The surface this binder covers has two neighboring parts: a short helix with small, nonpolar side chains lying close to the N-terminus, and an exposed strand edge surrounded by arginines, a lysine and a tryptophan. It belongs to a DUF192 domain-containing protein from Notoacmeibacter, and the binder is a 91-residue minibinder.

Target sequence, which may be one domain of the protein: MPAPGEPMILSTDPVPLTVEGRDDIAIMVEIATTPVETAAGLMFRKQMDNDHGMLFAFDRESRRSFWMRNTVMPLDIIFVRADGKVDSIRRGKPLDETPLRSDGKVRYVLELKAGQADAFGIEDGVVLRHPVIGG

Starting design: MYVPIVVTVDINFANPQNVDVEADLEKPDLLRERIREEGPSSIEEIKDIALEFAREDQGNEEIRFPWGTVGFENDVDYEVTFVFYYEEEEQ

Co-folded model of the target and the binder:
């Protein structure tokens, strides 16, 4: 477990996350799966490459509430259904603990630097692909 | 080093007697009963109950709450995971 105030750094998965219909896009992801990992997320992370993100994978579909507690980078928070289809997207304001909620039930969340969802053409209904999505 | 204590609470806020607890604690069933007795109406209230209980259960007032996650089925059925922690001297 990282020290309080320190970012959690996970190994970058060797398989990129991709966007259906956009062969030019490869997003390198750290994958968060355990309770400690999903709770920590990108807290305290000060910078991240534009083509990098964190993919949160849960064991079941549920409506989910995320926040920007201890999170200093502005983020795009992308809620993703079990089948990989984007449910909804929220903009996370640094350090804002106001809950950011999915519209429907989701099994994954992808966090990118703010603006990168638009840059990658990621919007509601777009299908994201990665081996852990649907696994 | 920092040692996590994971506590997961499944609760129906419209009927808080419907509560289940899974926890890295000595006596998680007693936490479930305390939640039932107090009848919390918010995630923050559950967090306060669980943190106080964890400190008592582990005999450790240095246990802190850094973060957690929230899942919910509807307006009242929630699954909340808290990750508490304390510092232990490294060997």
């Amino acid at each position: 477990m990282p020290a309080p105030g320190e970012p959690m750094i996970l190994s970058t998965d060797p398989v990129p996350l991709t966007v259906e219909g956009r062969d030019d896009i490869a997003i390198m992801v750290e994958i968060a799966t355990t309770p400690v990992e999903t709770a920590a997320g990108l807290m305290f992370r000060k910078q991240m490459d534009n083509d990098h993100g964190m993919l949160f994978a849960f064991d079941r579909e549920s409506r989910r509430s995320f926040w920007m507690r201890n999170t200093v980078m502005p983020l795009d928070i992308i809620f993703v259904r079990a089948d990989g289809k984007v449910d909804s997207i929220r903009r996370g304001k640094p350090l804002d603990e106001t809950p950011l909620r999915s519209d429907g039930k989701v099994r994954y969340v992808l966090e990118l630097k703010a603006g990168q969802a638009d840059a990658f053409g990621i919007e509601d209904g777009v299908v994201l692909r990665h081996p852990v999505i649907g696994g | 080093m920092y040692v996590p204590i994971v506590v997961t609470v499944d609760i129906n806020f419209a009927n808080p007697q419907n509560v289940d607890v899974e926890a890295d604690l000595e006596k998680p069933d007693l936490l479930r009963e305390r939640i039932r007795e107090e009848g919390p109406s918010s995630i923050e209230e559950i967090k306060d109950i669980a943190l106080e209980f964890a400190r008592e259960d582990q005999g450790n007032e240095e246990i802190r709450f850094p973060w957690g996650t929230v899942g919910f089925e509807n307006d009242v059925d929630y699954e909340v995971t808290f990750v508490f922690y304390y510092e232990e001297e490294e060997q």

At the start, the binder's third strand pairs with the target's strand edge, through backbone hydrogen bonds from V70 and F72 to target S65 and R63. Binder W67 and T69 lie against the helix, while E73 and E79 form salt bridges with target K105 and R60. Each step makes one substitution in the working design, the best binder so far. All structures and binding effects here are computed, and would take experiments to confirm.

## Step 1: W67G

As a result of W67G, predicted affinity falls. This third-strand tryptophan covers target M1, A39, A40 and M43, and with glycine the binder has no reliable modelled position. Leaving that nonpolar patch uncovered is the likely cost, and the starting design stays.

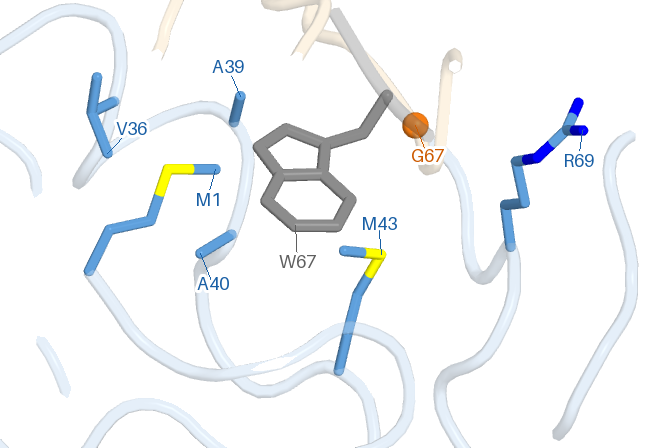
W67G, with the old side chain in gray, the new residue in orange, and target M1, A39, A40, M43 and their neighbors in blue. The close-ups each come from a single predicted structure, whose polar contacts are dashed; the description keeps to bonds found in a majority of the models.

## Step 2: T69H

The modelled interaction between the target and the T69H variant suffers. Threonine sits against target T38 and A39, whereas the histidine variant yields no convincing complex. The ring may be too bulky so close to the helix, and T69 is kept.

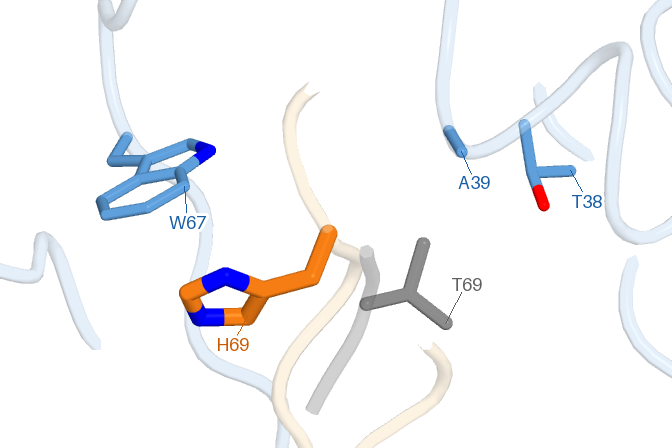
T69H beside target T38, A39 and W67.

## Step 3: P66F

P66F is predicted to make a far better binder. Proline only grazes target M1 and R69, while phenylalanine settles onto M1, A39 and A40. Next door, binder W67 trades target M1 and A40 for R69 and the target's own W67. Binder V70 also reaches target W67, and T69 loses target A39.

An aromatic ring suits this nonpolar patch, and removing a proline may also help the strand keep a regular shape. F66 joins the working design.

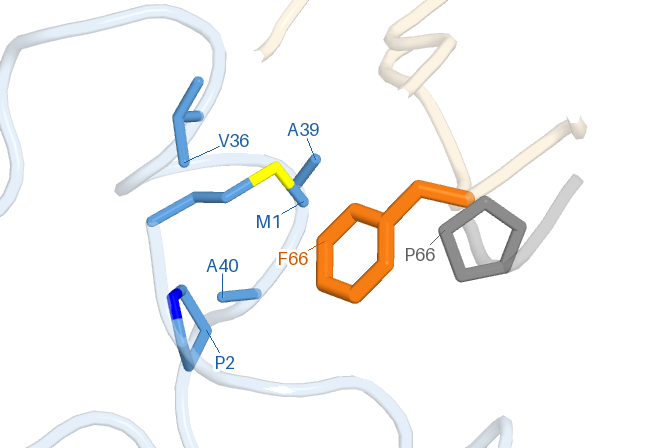
P66F among target M1, P2, V36, A39 and A40.

## Step 4: E73L

Carrying E73L, the binder is expected to hold the target far more weakly than the working design does. The glutamate, in a loop after the third strand, forms a salt bridge with target K105. Leucine offers that lysine no polar partner, which may be why no dependable bound arrangement emerges. E73 stays.

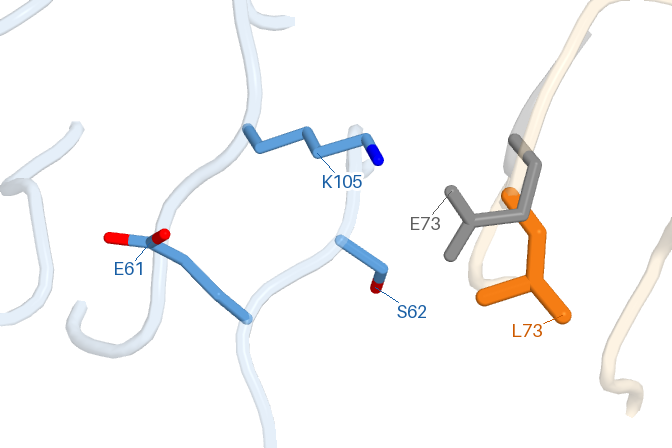
E73L near target E61, S62 and K105.

## Step 5: F66Y

Against the working design, F66Y comes out about equal in predicted binding. Tyrosine keeps the contacts with target M1, A39 and A40, and adds M43 and a backbone hydrogen bond to R69. The ring common to both residues seems to be what matters, and F66 remains.

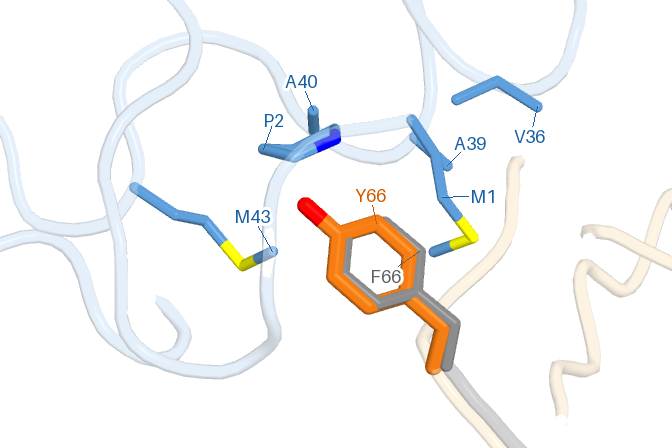
F66Y against target M1, A39, A40 and M43.

## Step 6: G68Q

G68Q probably improves binding, according to the prediction. Glycine only brushes target A39, and glutamine adds just a light touch on target W67. Elsewhere, binder T69 regains target A39 and T81 meets target P35.

Such slight direct contact explains little. Glutamine may instead steady the third strand, since glycine is flexible and generally a poor strand former. Q68 is carried forward.

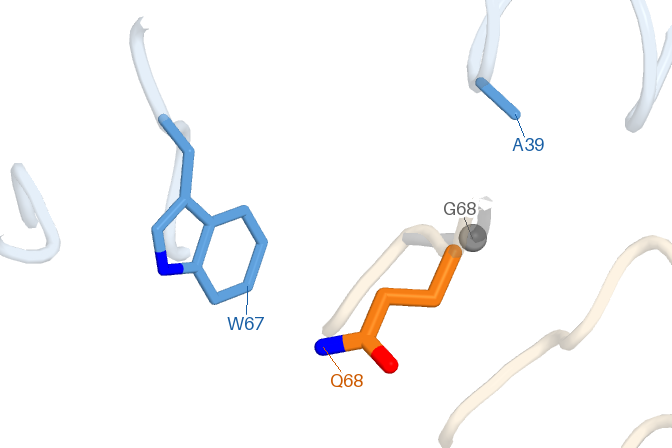
G68Q next to target A39 and W67.

## Step 7: T69S

With T69S, a large amount of predicted affinity is lost. Serine gives up threonine's packing against target T38 and A39 and merely skims F58. Binder V70 and T81 lose target W67 and P35, although F66 gains target M43 and binder W67 hydrogen-bonds to the backbone of target A39.

With both histidine and serine faring worse, threonine's compact, branched shape may be what suits this strand and the space beside it. T69 is retained.

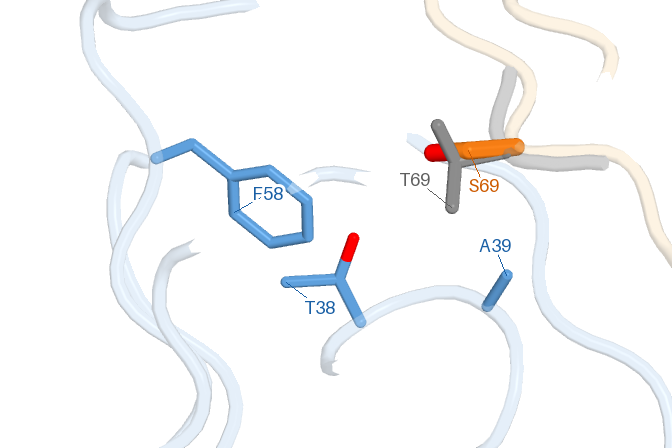
T69S with target T38, A39 and F58.

## Step 8: W67G

When W67G is made in the design carrying F66 and Q68, the computed interaction benefits. Tryptophan rests on target A39, M43, W67 and R69, whereas glycine hardly reaches A39 and R69. Its neighbors move in: binder F65 meets target R69, and F66 adds target P2 and M43. Binder T69, V70 and T81 lose their contacts with target A39, W67 and P35, respectively.

The same substitution is harmful in step 1. A plausible reading is that F66 now covers the nonpolar patch, so the tryptophan is dispensable and its removal gives the neighboring rings room. G67 enters the working design.

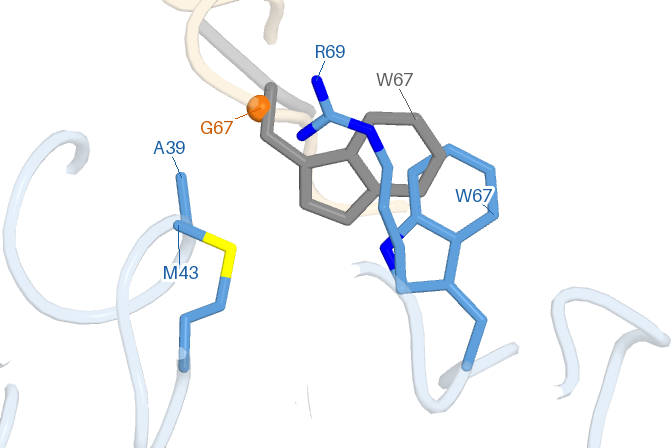
W67G facing target A39, M43, W67 and R69.

## Step 9: R64K

R64K is predicted to be a neutral change. Neither side chain at this third-strand position makes lasting contact with the target, and the positive charge is preserved. The binder keeps R64.

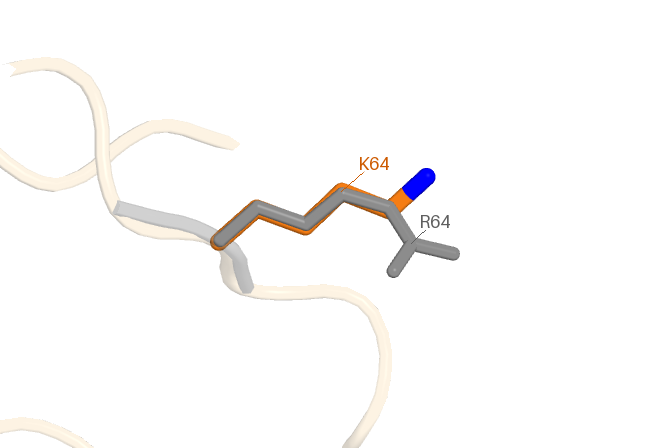
R64K, with no target residue close enough to draw.

## Step 10: Q68M

Carrying Q68M, the binder roughly matches the working design in modelled affinity. Glutamine by now lies against target W67, and methionine does the same, while binder T81 regains target P35. Either long side chain can apparently rest on that ring, so the amide looks unnecessary. Q68 stays.

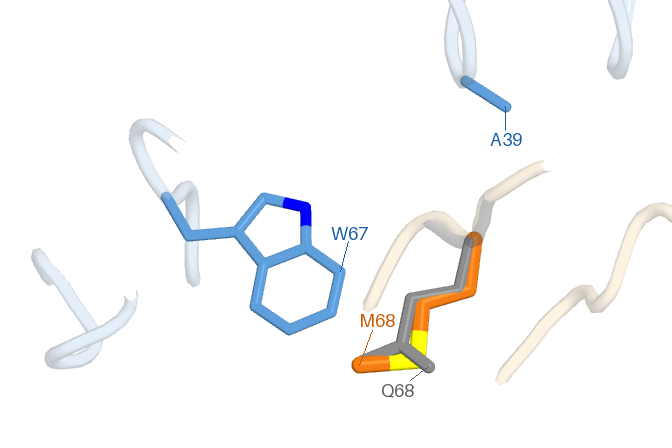
Q68M beside target A39 and W67.

## Step 11: E73Q

Compared with the working design, E73Q gives about the same computed binding. Glutamate's salt bridges, now with both target R60 and K105, give way to hydrogen bonds with S62 and K105. Set beside the leucine result, this suggests that the position needs a polar group but can do without a charge. E73 is kept.

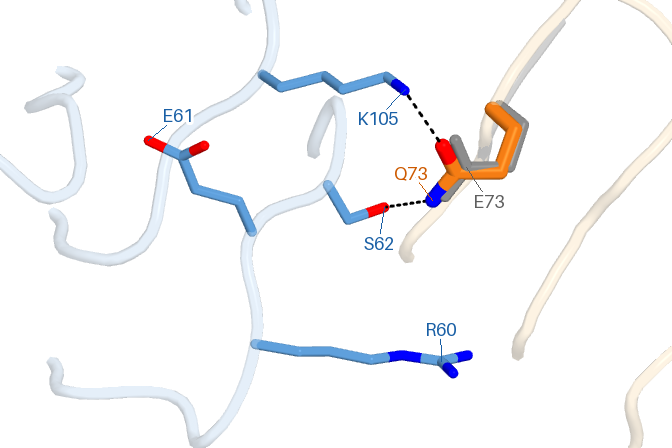
E73Q among target R60, E61, S62 and K105.

## Step 12: E79Y

E79Y is expected to make little difference to binding. On the fourth strand, tyrosine leans on target R60 in place of the salt bridge. Binder D10 takes up a salt bridge with that arginine, and F72 loses its backbone hydrogen bond to target S62. These changes may cancel out, and E79 remains.

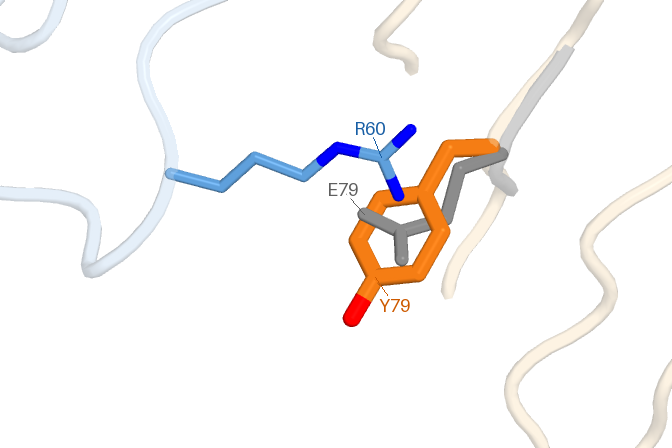
E79Y next to target R60.

## Step 13: F72A

With F72A, predicted affinity is essentially neither gained nor lost. The ring's packing against target R63, R64 and R101 disappears, but the backbone hydrogen bonds to S62 and R63 survive. Binder D75 gains a salt bridge with target R63 as E73 loses one with target R60. The backbone appears to do the main work here, and the working design is unchanged.

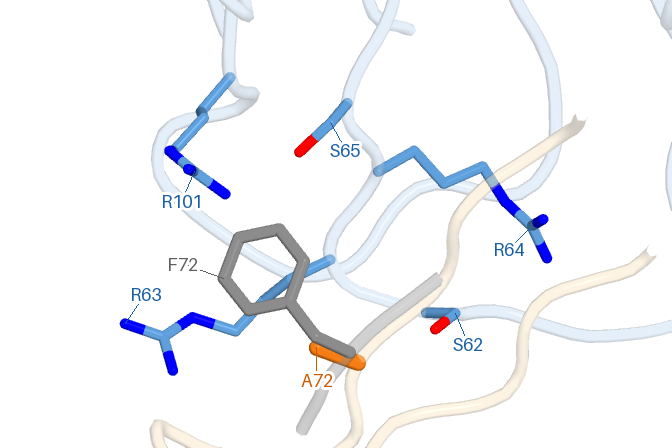
F72A along target S62, R63, R64, S65 and R101.

## Step 14: T8I

The modelled interaction is largely unaffected by T8I. Neither threonine nor isoleucine at this first-strand position engages the target consistently, so T8 stays.

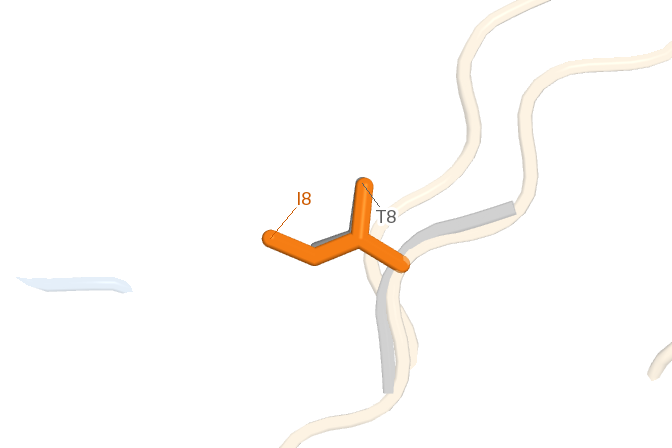
T8I, with no target residue near enough to show.

## Step 15: D10R

D10R is probably neutral for predicted binding, despite reversing a charge. With E79 in place, this first-strand aspartate has no stable partner on the target, and arginine finds none either. D10 is retained.

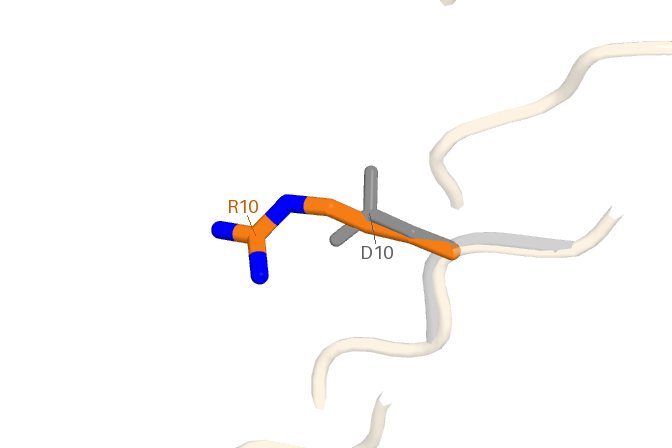
D10R, with no target residue within drawing range.

## Step 16: F72M

With F72M, the binder's computed interaction is about as strong as the working design's. Methionine preserves the backbone hydrogen bonds and the packing against target R63, R64 and R101, and also touches S65. As with alanine, the side chain seems to matter little, and F72 stays.

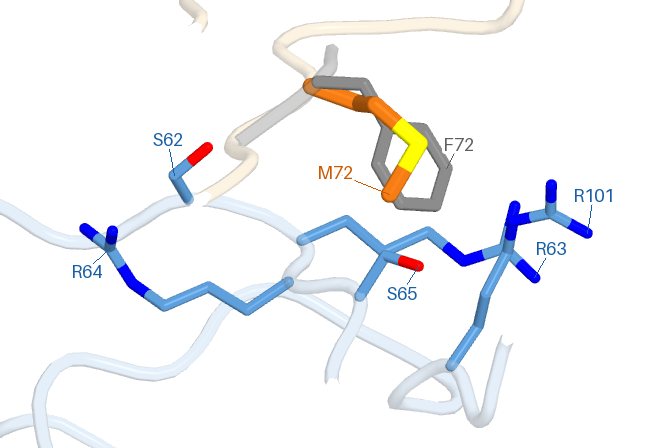
F72M along target S62, R63, R64, S65 and R101.

## What this target wants

The best design overall carries P66F, W67G and G68Q, and is predicted to bind far better than the start.

Final design: MYVPIVVTVDINFANPQNVDVEADLEKPDLLRERIREEGPSSIEEIKDIALEFAREDQGNEEIRFFGQTVGFENDVDYEVTFVFYYEEEEQ

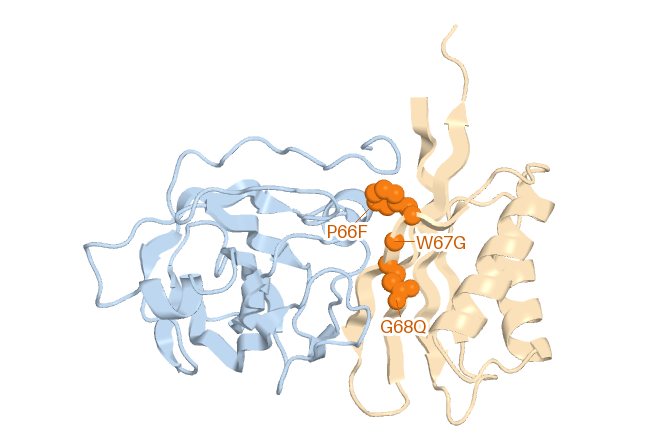
The final complex, with the target in pale blue, the binder in pale orange, and side chains that differ from the start as orange spheres.

The predictions favor an aromatic ring over target M1, A39, A40 and M43, supplied about equally well by phenylalanine or tyrosine at binder position 66. Position 68 does well with glutamine or methionine against target W67. With F66 and Q68 present, glycine is preferred to tryptophan at binder position 67. Binder Y2, P4, V6, V83 and Y85 cover more of the target's N-terminus and helix, though no step tests them.

Along the target's strand edge, binder positions 70 and 72 provide backbone hydrogen bonds, and 72 accepts phenylalanine, methionine or alanine. Position 73 favors a polar partner for target K105, either glutamate or glutamine, while 79 can meet target R60 with glutamate or tyrosine.

The predictions argue against leaving the nonpolar patch without a ring, placing leucine at 73, or replacing T69 with histidine or serine, although those substitutions are tested only in designs that start with tryptophan at 67. The changes tried away from the interface, at binder positions 8, 10 and 64, offer no predicted gain.